User: The target is a bacterial cytochrome c, and the site is a largely helical patch of its surface. The binder is an 88-residue minibinder.

Target sequence: MSLITSGLVYKFIISGETEVAPDGRTTLLLEESERDFLLHEMRNFLIAVQQISEGIEKDDMKQIVSAAKKVGSGDLAHVPAGLMAKLPLAAKQMGLSTHKAFDQMAMDAEQLGDKEHTFSQLNQILPTCTACHSIYKVR

Starting binder: DDDDDDDDDKIFKRMFKLIVKLLKALVDLLENGTMTKEEMRNMMDEAEDEFDEFAEYDFDDDDEEKYRLLYSLFDAVRELFSFFLNDS

Predicted complex (target, then binder):
């Protein structure tokens, strides 16, 4: 009895609401509104990366700061609680790490004005994006 | 005489501009879908050709880490292209 209950709690707490897809990736089982929110966040991240990269190209630190702030930790306040409850722990950790990295980028860009430092930070963020996409998918 | 010796900086800016162009194409795919997957593959192929030519350039030792990071960033963008072009 306790072993079965512990197994179910482990699955829902650690694994979230997921199933394995035929391609081996983990499918996130979200309600339509939660899926739409997540997809919108992924587009916002890509737009931020594009805007930050353009800012580096133009040596436009204001553009970098603005773009990074839009996807920083302030954005986490808008994440639906139902979505957070359904994400696997590893996916939550990668998402949190990504938001914090953009916070750090915005602060550093504002304080240092050093586009080469920003370039280095961008190189640290993108592997998390590709890793998450290689592991997870949405229906 | 006004041609300053910043050829390394011009090459870096050119190659980084290619990366920005690729990222803009990814954003367009997600938001508008106006570019076809074939057009995006061609764009990546052209960018790879330019990066290959760039690899033959002899950069100063002082700039080596900056260019290594440039190639690392390009590889990440290439992987993102692969994800979106093969997205089910």
């Amino acid at each position: 009895m306790s072993l079965i209950t512990s197994g179910l709690v482990y699955k829902f707490i650690i694994s979230g609401e997921t199933e394995v897809a035929p391609d081996g990736r983990t499918t996130l089982l979200l309600e339509e509104s939660e899926r739409d929110f997540l997809l919108h966040e992924m587009r916002n991240f890509l737009i931020a990366v594009q805007q930050i990269s353009e800012g580096i190209e133009k040596d436009d630190m204001k553009q970098i700061v603005s773009a990074a702030k839009k996807v920083g930790s302030g954005d986490l306040a808008h994440v639906p609680a139902g979505l957070m409850a359904k994400l696997p722990l590893a996916a939550k950790q990668m998402g949190l790490s990504t938001h914090k990295a953009f916070d750090q980028m915005a602060m550093d860009a504002e304080q240092l004005g050093d586009k080469e430092h920003t370039f280095s930070q961008l190189n640290q963020i993108l592997p998390t994006c590709t890793a998450c996409h290689s592991i997870y998918k949405v229906r | 005489d006004d041609d300053d010796d910043d050829d390394d900086d011009k090459i870096f800016k050119r190659m980084f501009k290619l990366i920005v162009k690729l990222l803009k194409a990814l954003v367009d795919l997600l938001e508008n879908g106006t570019m076809t997957k074939e057009e995006m593959r061609n764009m990546m192929d052209e960018a790879e050709d330019e990066f290959d030519e760039f690899a033959e350039y002899d950069f100063d030792d002082d700039d080596e880490e900056k260019y290594r990071l440039l190639y690392s960033l390009f590889d990440a963008v290439r992987e993102l292209f692969s994800f979106f072009l093969n997205d089910s």

How do they meet?

Model: Binder helix 1 lies along the target from Arg43 to Glu57, while helix 3 covers the stretch from Glu116 to Ser134. All structures and binding effects here are computed, not measured. Each candidate makes replacements in the template, the best binder so far.

User: What do Val20Phe and Phe84Tyr do?

Model: Binder Val20 rests against target Ser53, Glu54 and Glu57; Phe84 has no stable contact. The pair is expected to hurt badly, leaving no reliable binding pose. A ring may be too bulky at position 20, though neither replacement is isolated.

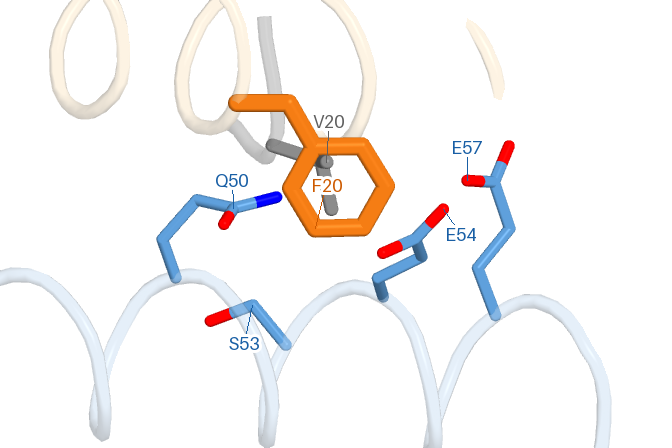
Val20Phe beside target Ser53, Glu54 and Glu57, with the old side chain gray, the new one orange and target residues blue. Throughout, dashed lines are the polar contacts of just the one model drawn; only those that persist from model to model count as bonds in the text.

User: And Val27Ile with Phe83Pro?

Model: Val27 touches target Leu46, Ile47 and Gln50, and Phe83 meets target His133 and Ser134. This is predicted to be very harmful, with no dependable pose. Proline lacks a backbone amide hydrogen and may disrupt helix 3.

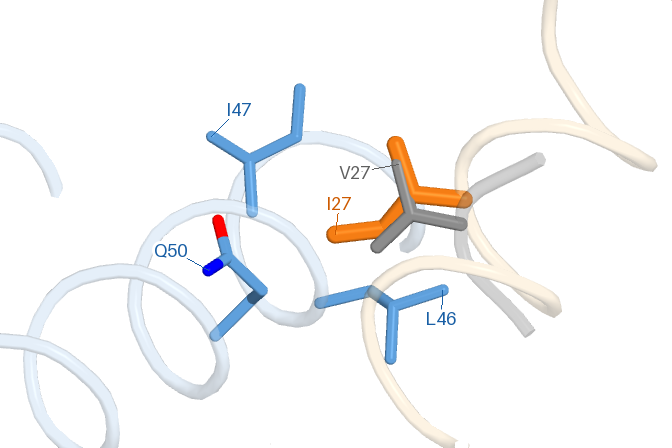
Val27Ile beside target Leu46, Ile47 and Gln50.

User: What about Val27Met and Ser88Asp?

Model: Val27 occupies that same patch, while Ser88, in a loop, has no lasting contact. The candidate is expected to hurt greatly. Its placement is uncertain, perhaps because methionine is too long for the patch.

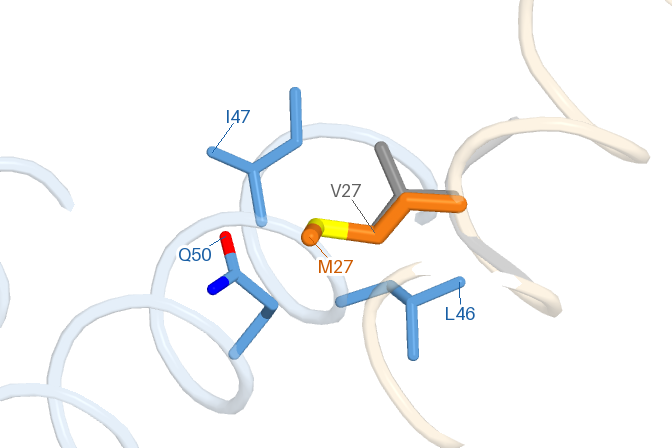
Val27Met laid onto the template's pose, near target Leu46, Ile47 and Gln50.

User: How do Leu26Met and Leu70His fare?

Model: Leu26 contacts target Leu46, and Leu70 contacts target Phe119. The pair is expected to help, and this candidate becomes the template. Both keep their partners. Elsewhere, binder Glu31 gains a salt bridge to target Arg43, while binder Phe12 and Lys17 lose contacts. Flexible methionine or histidine's ring may fit its partner better.

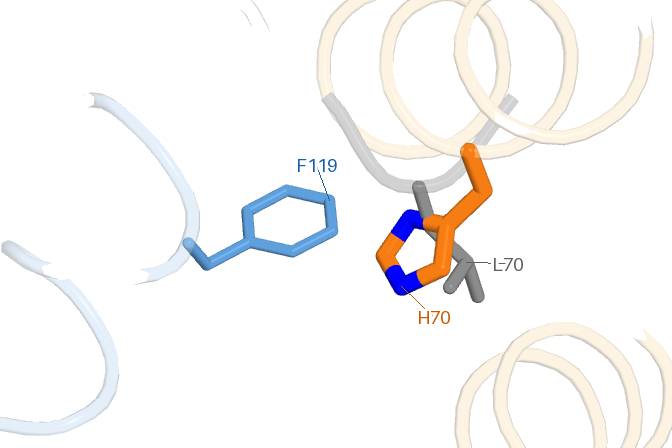
Leu70His beside target Phe119.

User: What of Met26Ile with Val27Ile?

Model: Both old residues touch target Leu46, and Val27 also reaches target Ile47 and Gln50. The combination is predicted to be very harmful. Those contacts persist, but others disappear, including the bridge to target Arg43. Adjacent branched isoleucines might shift the helix, though the contacts hardly explain so large a loss.

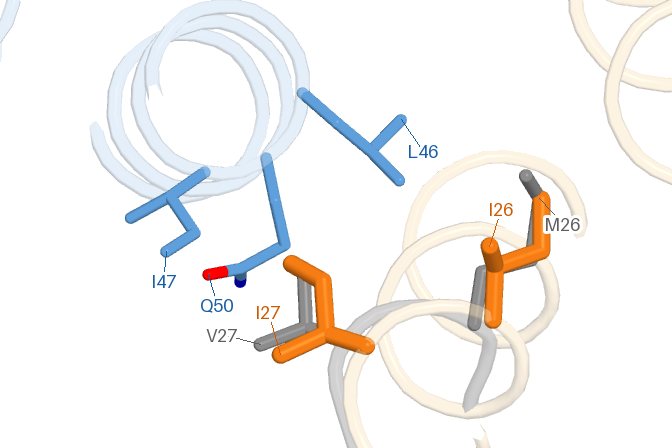
Met26Ile and Val27Ile near target Leu46, Ile47 and Gln50.

User: And Glu31Tyr with Leu73Phe?

Model: Glu31 pairs with target Arg43; Leu73 lies against target Phe119, Leu122 and Leu126. Together the replacements are predicted to be harmless, without gain, so the template stays. Tyr31 meets target Ile47, while Phe73 keeps leucine's partners and adds a backbone hydrogen bond to target Asn123. Lost salt bridges to target Arg43 and Glu54 may offset this.

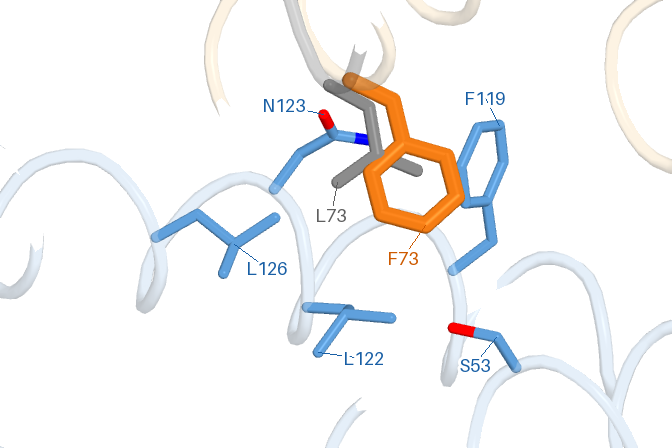
Leu73Phe among target Phe119, Leu122, Asn123 and Leu126.

User: What does Phe16Met do alone?

Model: Phe16, on helix 1, touches target Ser53, Ile56, Glu57 and Phe119. Methionine is predicted to be helpful and joins the template. It retains those partners, and binder Lys17 gains a salt bridge to target Glu57. A flexible hydrophobic chain probably settles here more easily than a rigid ring.

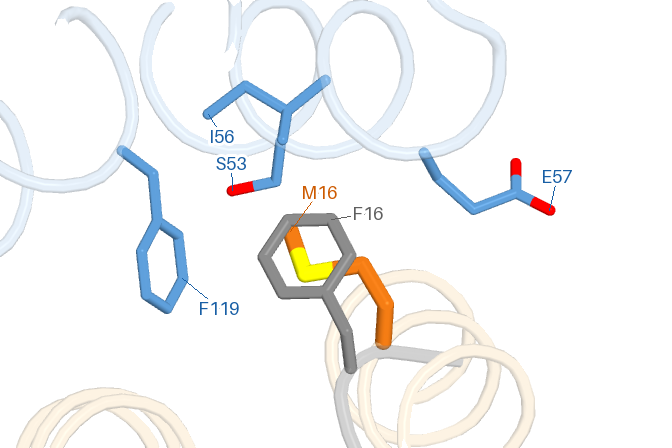
Phe16Met among target Ser53, Ile56, Glu57 and Phe119.

User: How about Met16Asn, Val20Ala, Leu73Arg and Phe83Leu?

Model: Met16 and Val20 sit by target Ser53, Leu73 by target Phe119, and Phe83 by target His133. This set is expected to hurt severely. No credible pose emerges, plausibly because hydrophobic side chains shrink while a charge enters a nonpolar patch.

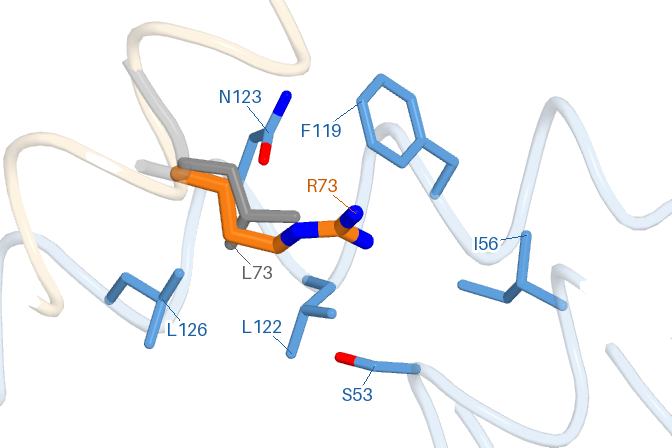
Leu73Arg among target Phe119, Leu122 and Leu126.

User: And Lys24Leu with Leu30Gln?

Model: Lys24 touches target Gln50 and forms a salt bridge with target Glu54; Leu30 meets target Arg43 and Leu46. The pair is predicted to be harmful. Leu24 keeps only Gln50, and Gln30 only Arg43. Losing a charge pair and hydrophobic contact together may be the cost.

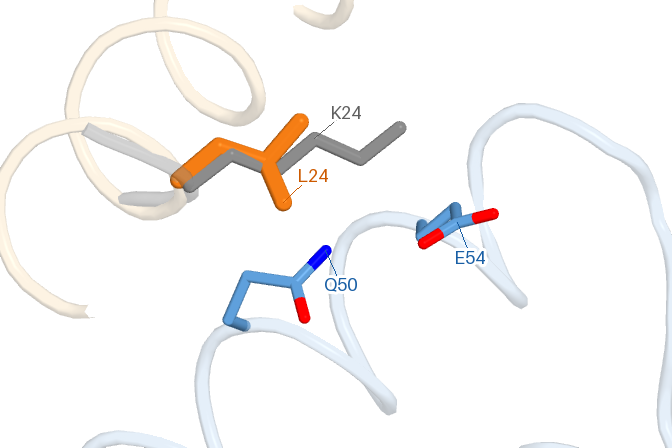
Lys24Leu beside target Gln50 and Glu54.

User: What happens with Val27Ile, Ser72Tyr, Leu73Gln and Phe83Tyr?

Model: Ser72 only grazes target Asn123, while Val27, Leu73 and Phe83 sit by target Leu46, Phe119 and His133, respectively. The set is predicted to be harmless, and the template stands. Ile27 keeps its partners, Tyr72 reaches target Pro127, Gln73 hydrogen-bonds to target Ser53, and Tyr83 stays on His133. New contacts may balance reduced packing at position 73. Isoleucine at 27 thus appears tolerable in some settings.

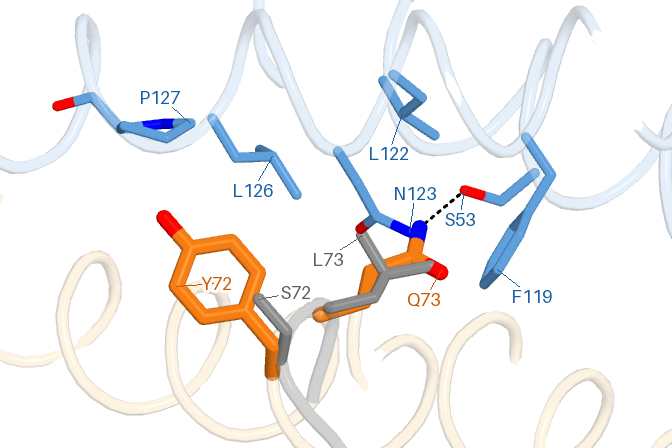
Leu73Gln and Ser72Tyr near target Ser53, Asn123, Leu126 and Pro127.

User: And Leu30Ala, Asp63Asn, Leu73Phe and Arg78Lys?

Model: Leu30 touches target Arg43 and Leu46, and Leu73 the target's Phe119 patch; Asp63 and Arg78 lack stable contacts. Predicted to be neutral, this candidate is not kept. Ala30 loses Leu46, while Phe73 adds packing against target Asn123, possibly compensating.

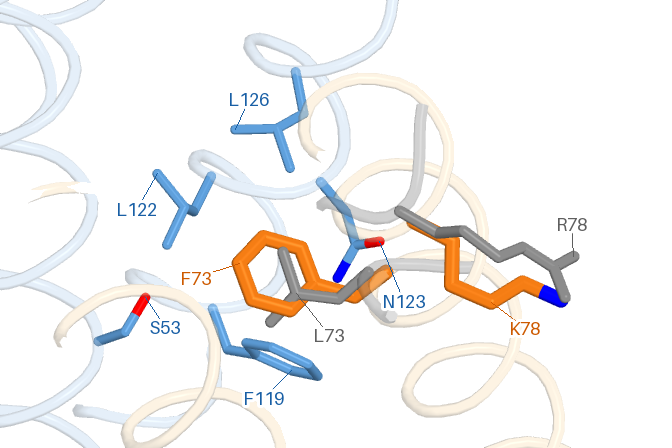
Leu73Phe and Arg78Lys, shown with target Phe119, Leu122, Asn123 and Leu126.

User: What about Asp9Glu, Val20Thr, Glu31Val and Leu73Ala?

Model: Asp9 has no regular partner, Val20 touches target Ser53, Glu54 and Glu57, Glu31 now just brushes target Arg43 and Ile47, and Leu73 covers the target's Phe119 patch. The set is expected to help, and all four enter the template.

Thr20 hydrogen-bonds to Glu57 and to both the side chain and backbone of Ser53. Val31 settles against Arg43 and Ile47, while Glu9 stays unengaged. Ala73 keeps Phe119 but releases target Leu122 and Leu126, and binder Leu80 and Phe84 reach target His133. Threonine plausibly suits its polar surroundings by offering a hydroxyl at valine's size, but no single replacement can take the credit.

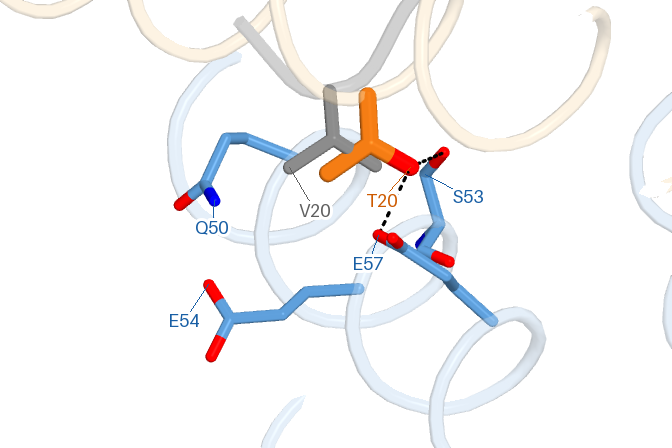
Val20Thr beside target Gln50, Ser53, Glu54 and Glu57.

User: How do Val27Phe, Leu69Tyr, Phe83His and Asp87Tyr fare?

Model: Val27 sits by target Leu46, Leu69 by target Asn123 and Phe83 by target His133; Asp87 forms a salt bridge with target Arg25. The candidate is predicted to be very harmful and cannot be placed reliably. Crowding at position 27 is one possible cause.

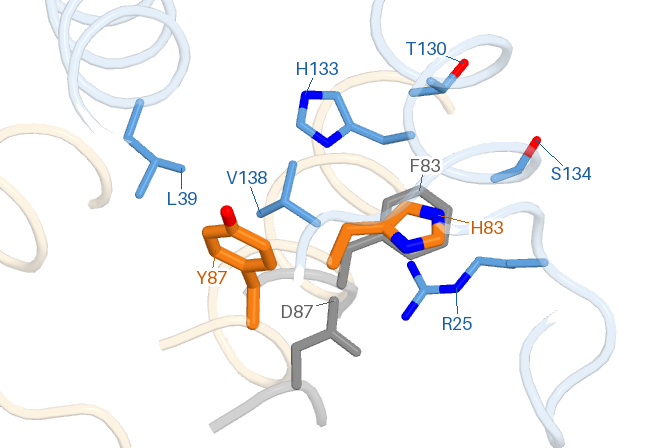
Phe83His and Asp87Tyr near target Arg25, Thr130, His133 and Ser134.

User: And Asp63Asn with Ala76Gln?

Model: Asp63 has no consistent contact, and Ala76, on helix 3, touches target Leu126. The pair is predicted to be harmless, leaving the template unchanged. Gln76 extends to target Pro127 and hydrogen-bonds to target Thr130, without evident benefit.

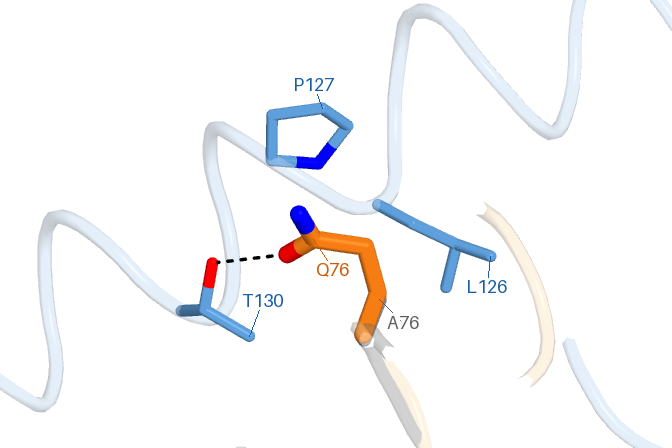
Ala76Gln beside target Leu126, Pro127 and Thr130.

User: What if Ala76Gln comes with Phe84Ala?

Model: Ala76 meets target Leu126, and Phe84 meets target His133. This is expected to make little difference and is not adopted. Gln76 again bonds to target Thr130, while Ala84 loses contact and binder Thr20 loses its bond to target Glu57. The ring at 84 seems dispensable here.

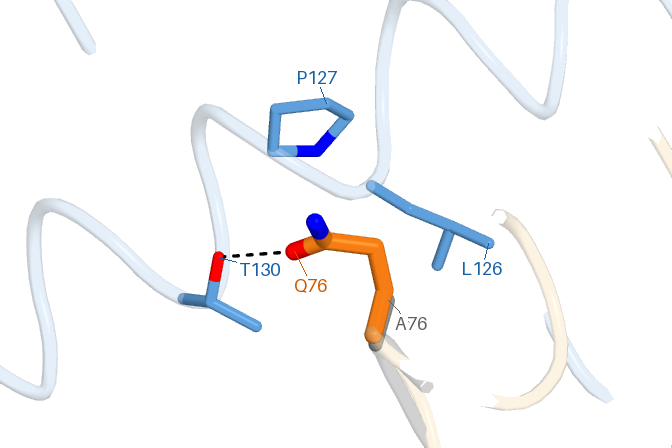
Ala76Gln near target Leu126, Pro127 and Thr130.

User: And Ala76Gln alone?

Model: Replacing this alanine on target Leu126 is predicted to be neutral, so the template holds. The same added contacts form. The hydrogen bond may merely repay the cost of shedding water and immobilizing glutamine.

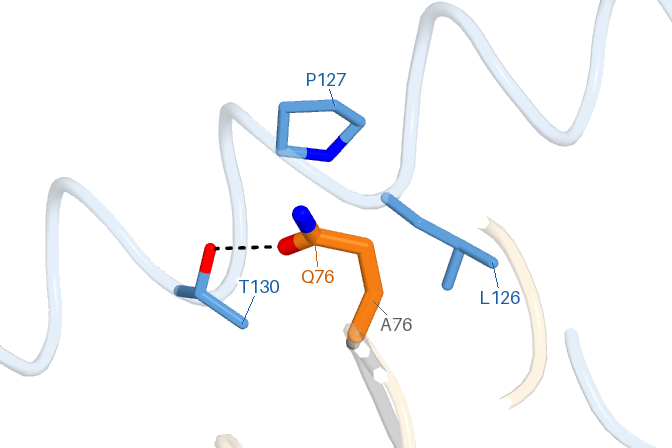
Ala76Gln with target Leu126, Pro127 and Thr130.

User: What do Leu30Tyr and Asp87Leu do?

Model: Leu30 touches target Leu46, and Asp87 pairs with target Arg25. The candidate is predicted to be harmless but is not kept. Tyr30 only skims target Arg43 and Leu87 has no stable partner, suggesting neither original contact is essential.

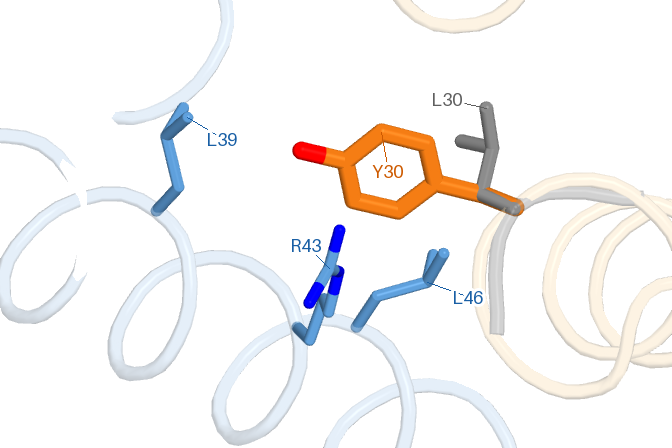
Leu30Tyr near target Leu39, Arg43 and Leu46.

User: Which design comes out best?

Model: The template carrying Asp9Glu, Phe16Met, Val20Thr, Leu26Met, Glu31Val, Leu70His and Leu73Ala. Together these are expected to help greatly relative to the start, and the interface is confidently modelled.

Final binder: DDDDDDDDEKIFKRMMKLITKLLKAMVDLLVNGTMTKEEMRNMMDEAEDEFDEFAEYDFDDDDEEKYRLHYSAFDAVRELFSFFLNDS

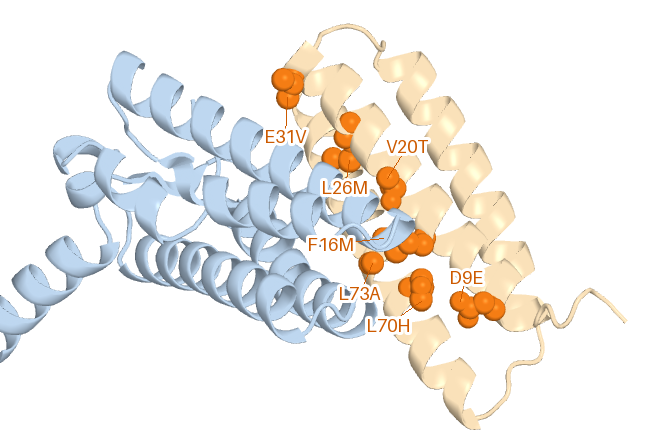
The final complex, with the target pale blue, the binder pale orange and side chains differing from the start as orange spheres.

User: What does this target want from a binder?

Model: On binder helix 1, the predictions favor flexible methionine at 16, the only isolated gain, and small, polar threonine at 20, facing target Ser53 and Glu57. Binder Leu23, Met26, Val27 and Val31 supply hydrophobic packing from target Arg43 to Gln50, while Lys24 pairs with target Glu54.

On helix 3, they favor binder His70 and Ala73 against target Phe119, and Leu80 and Phe83 against target His133. Position 73 accepts several sizes, and extra contacts from 76 bring no predicted gain.

Avoid long or aromatic side chains at 27, adjacent isoleucines at 26 and 27, a ring at 20, arginine at 73, proline at 83, and weakening 24 and 30 together. Each warning is an inference from replacements made in combination.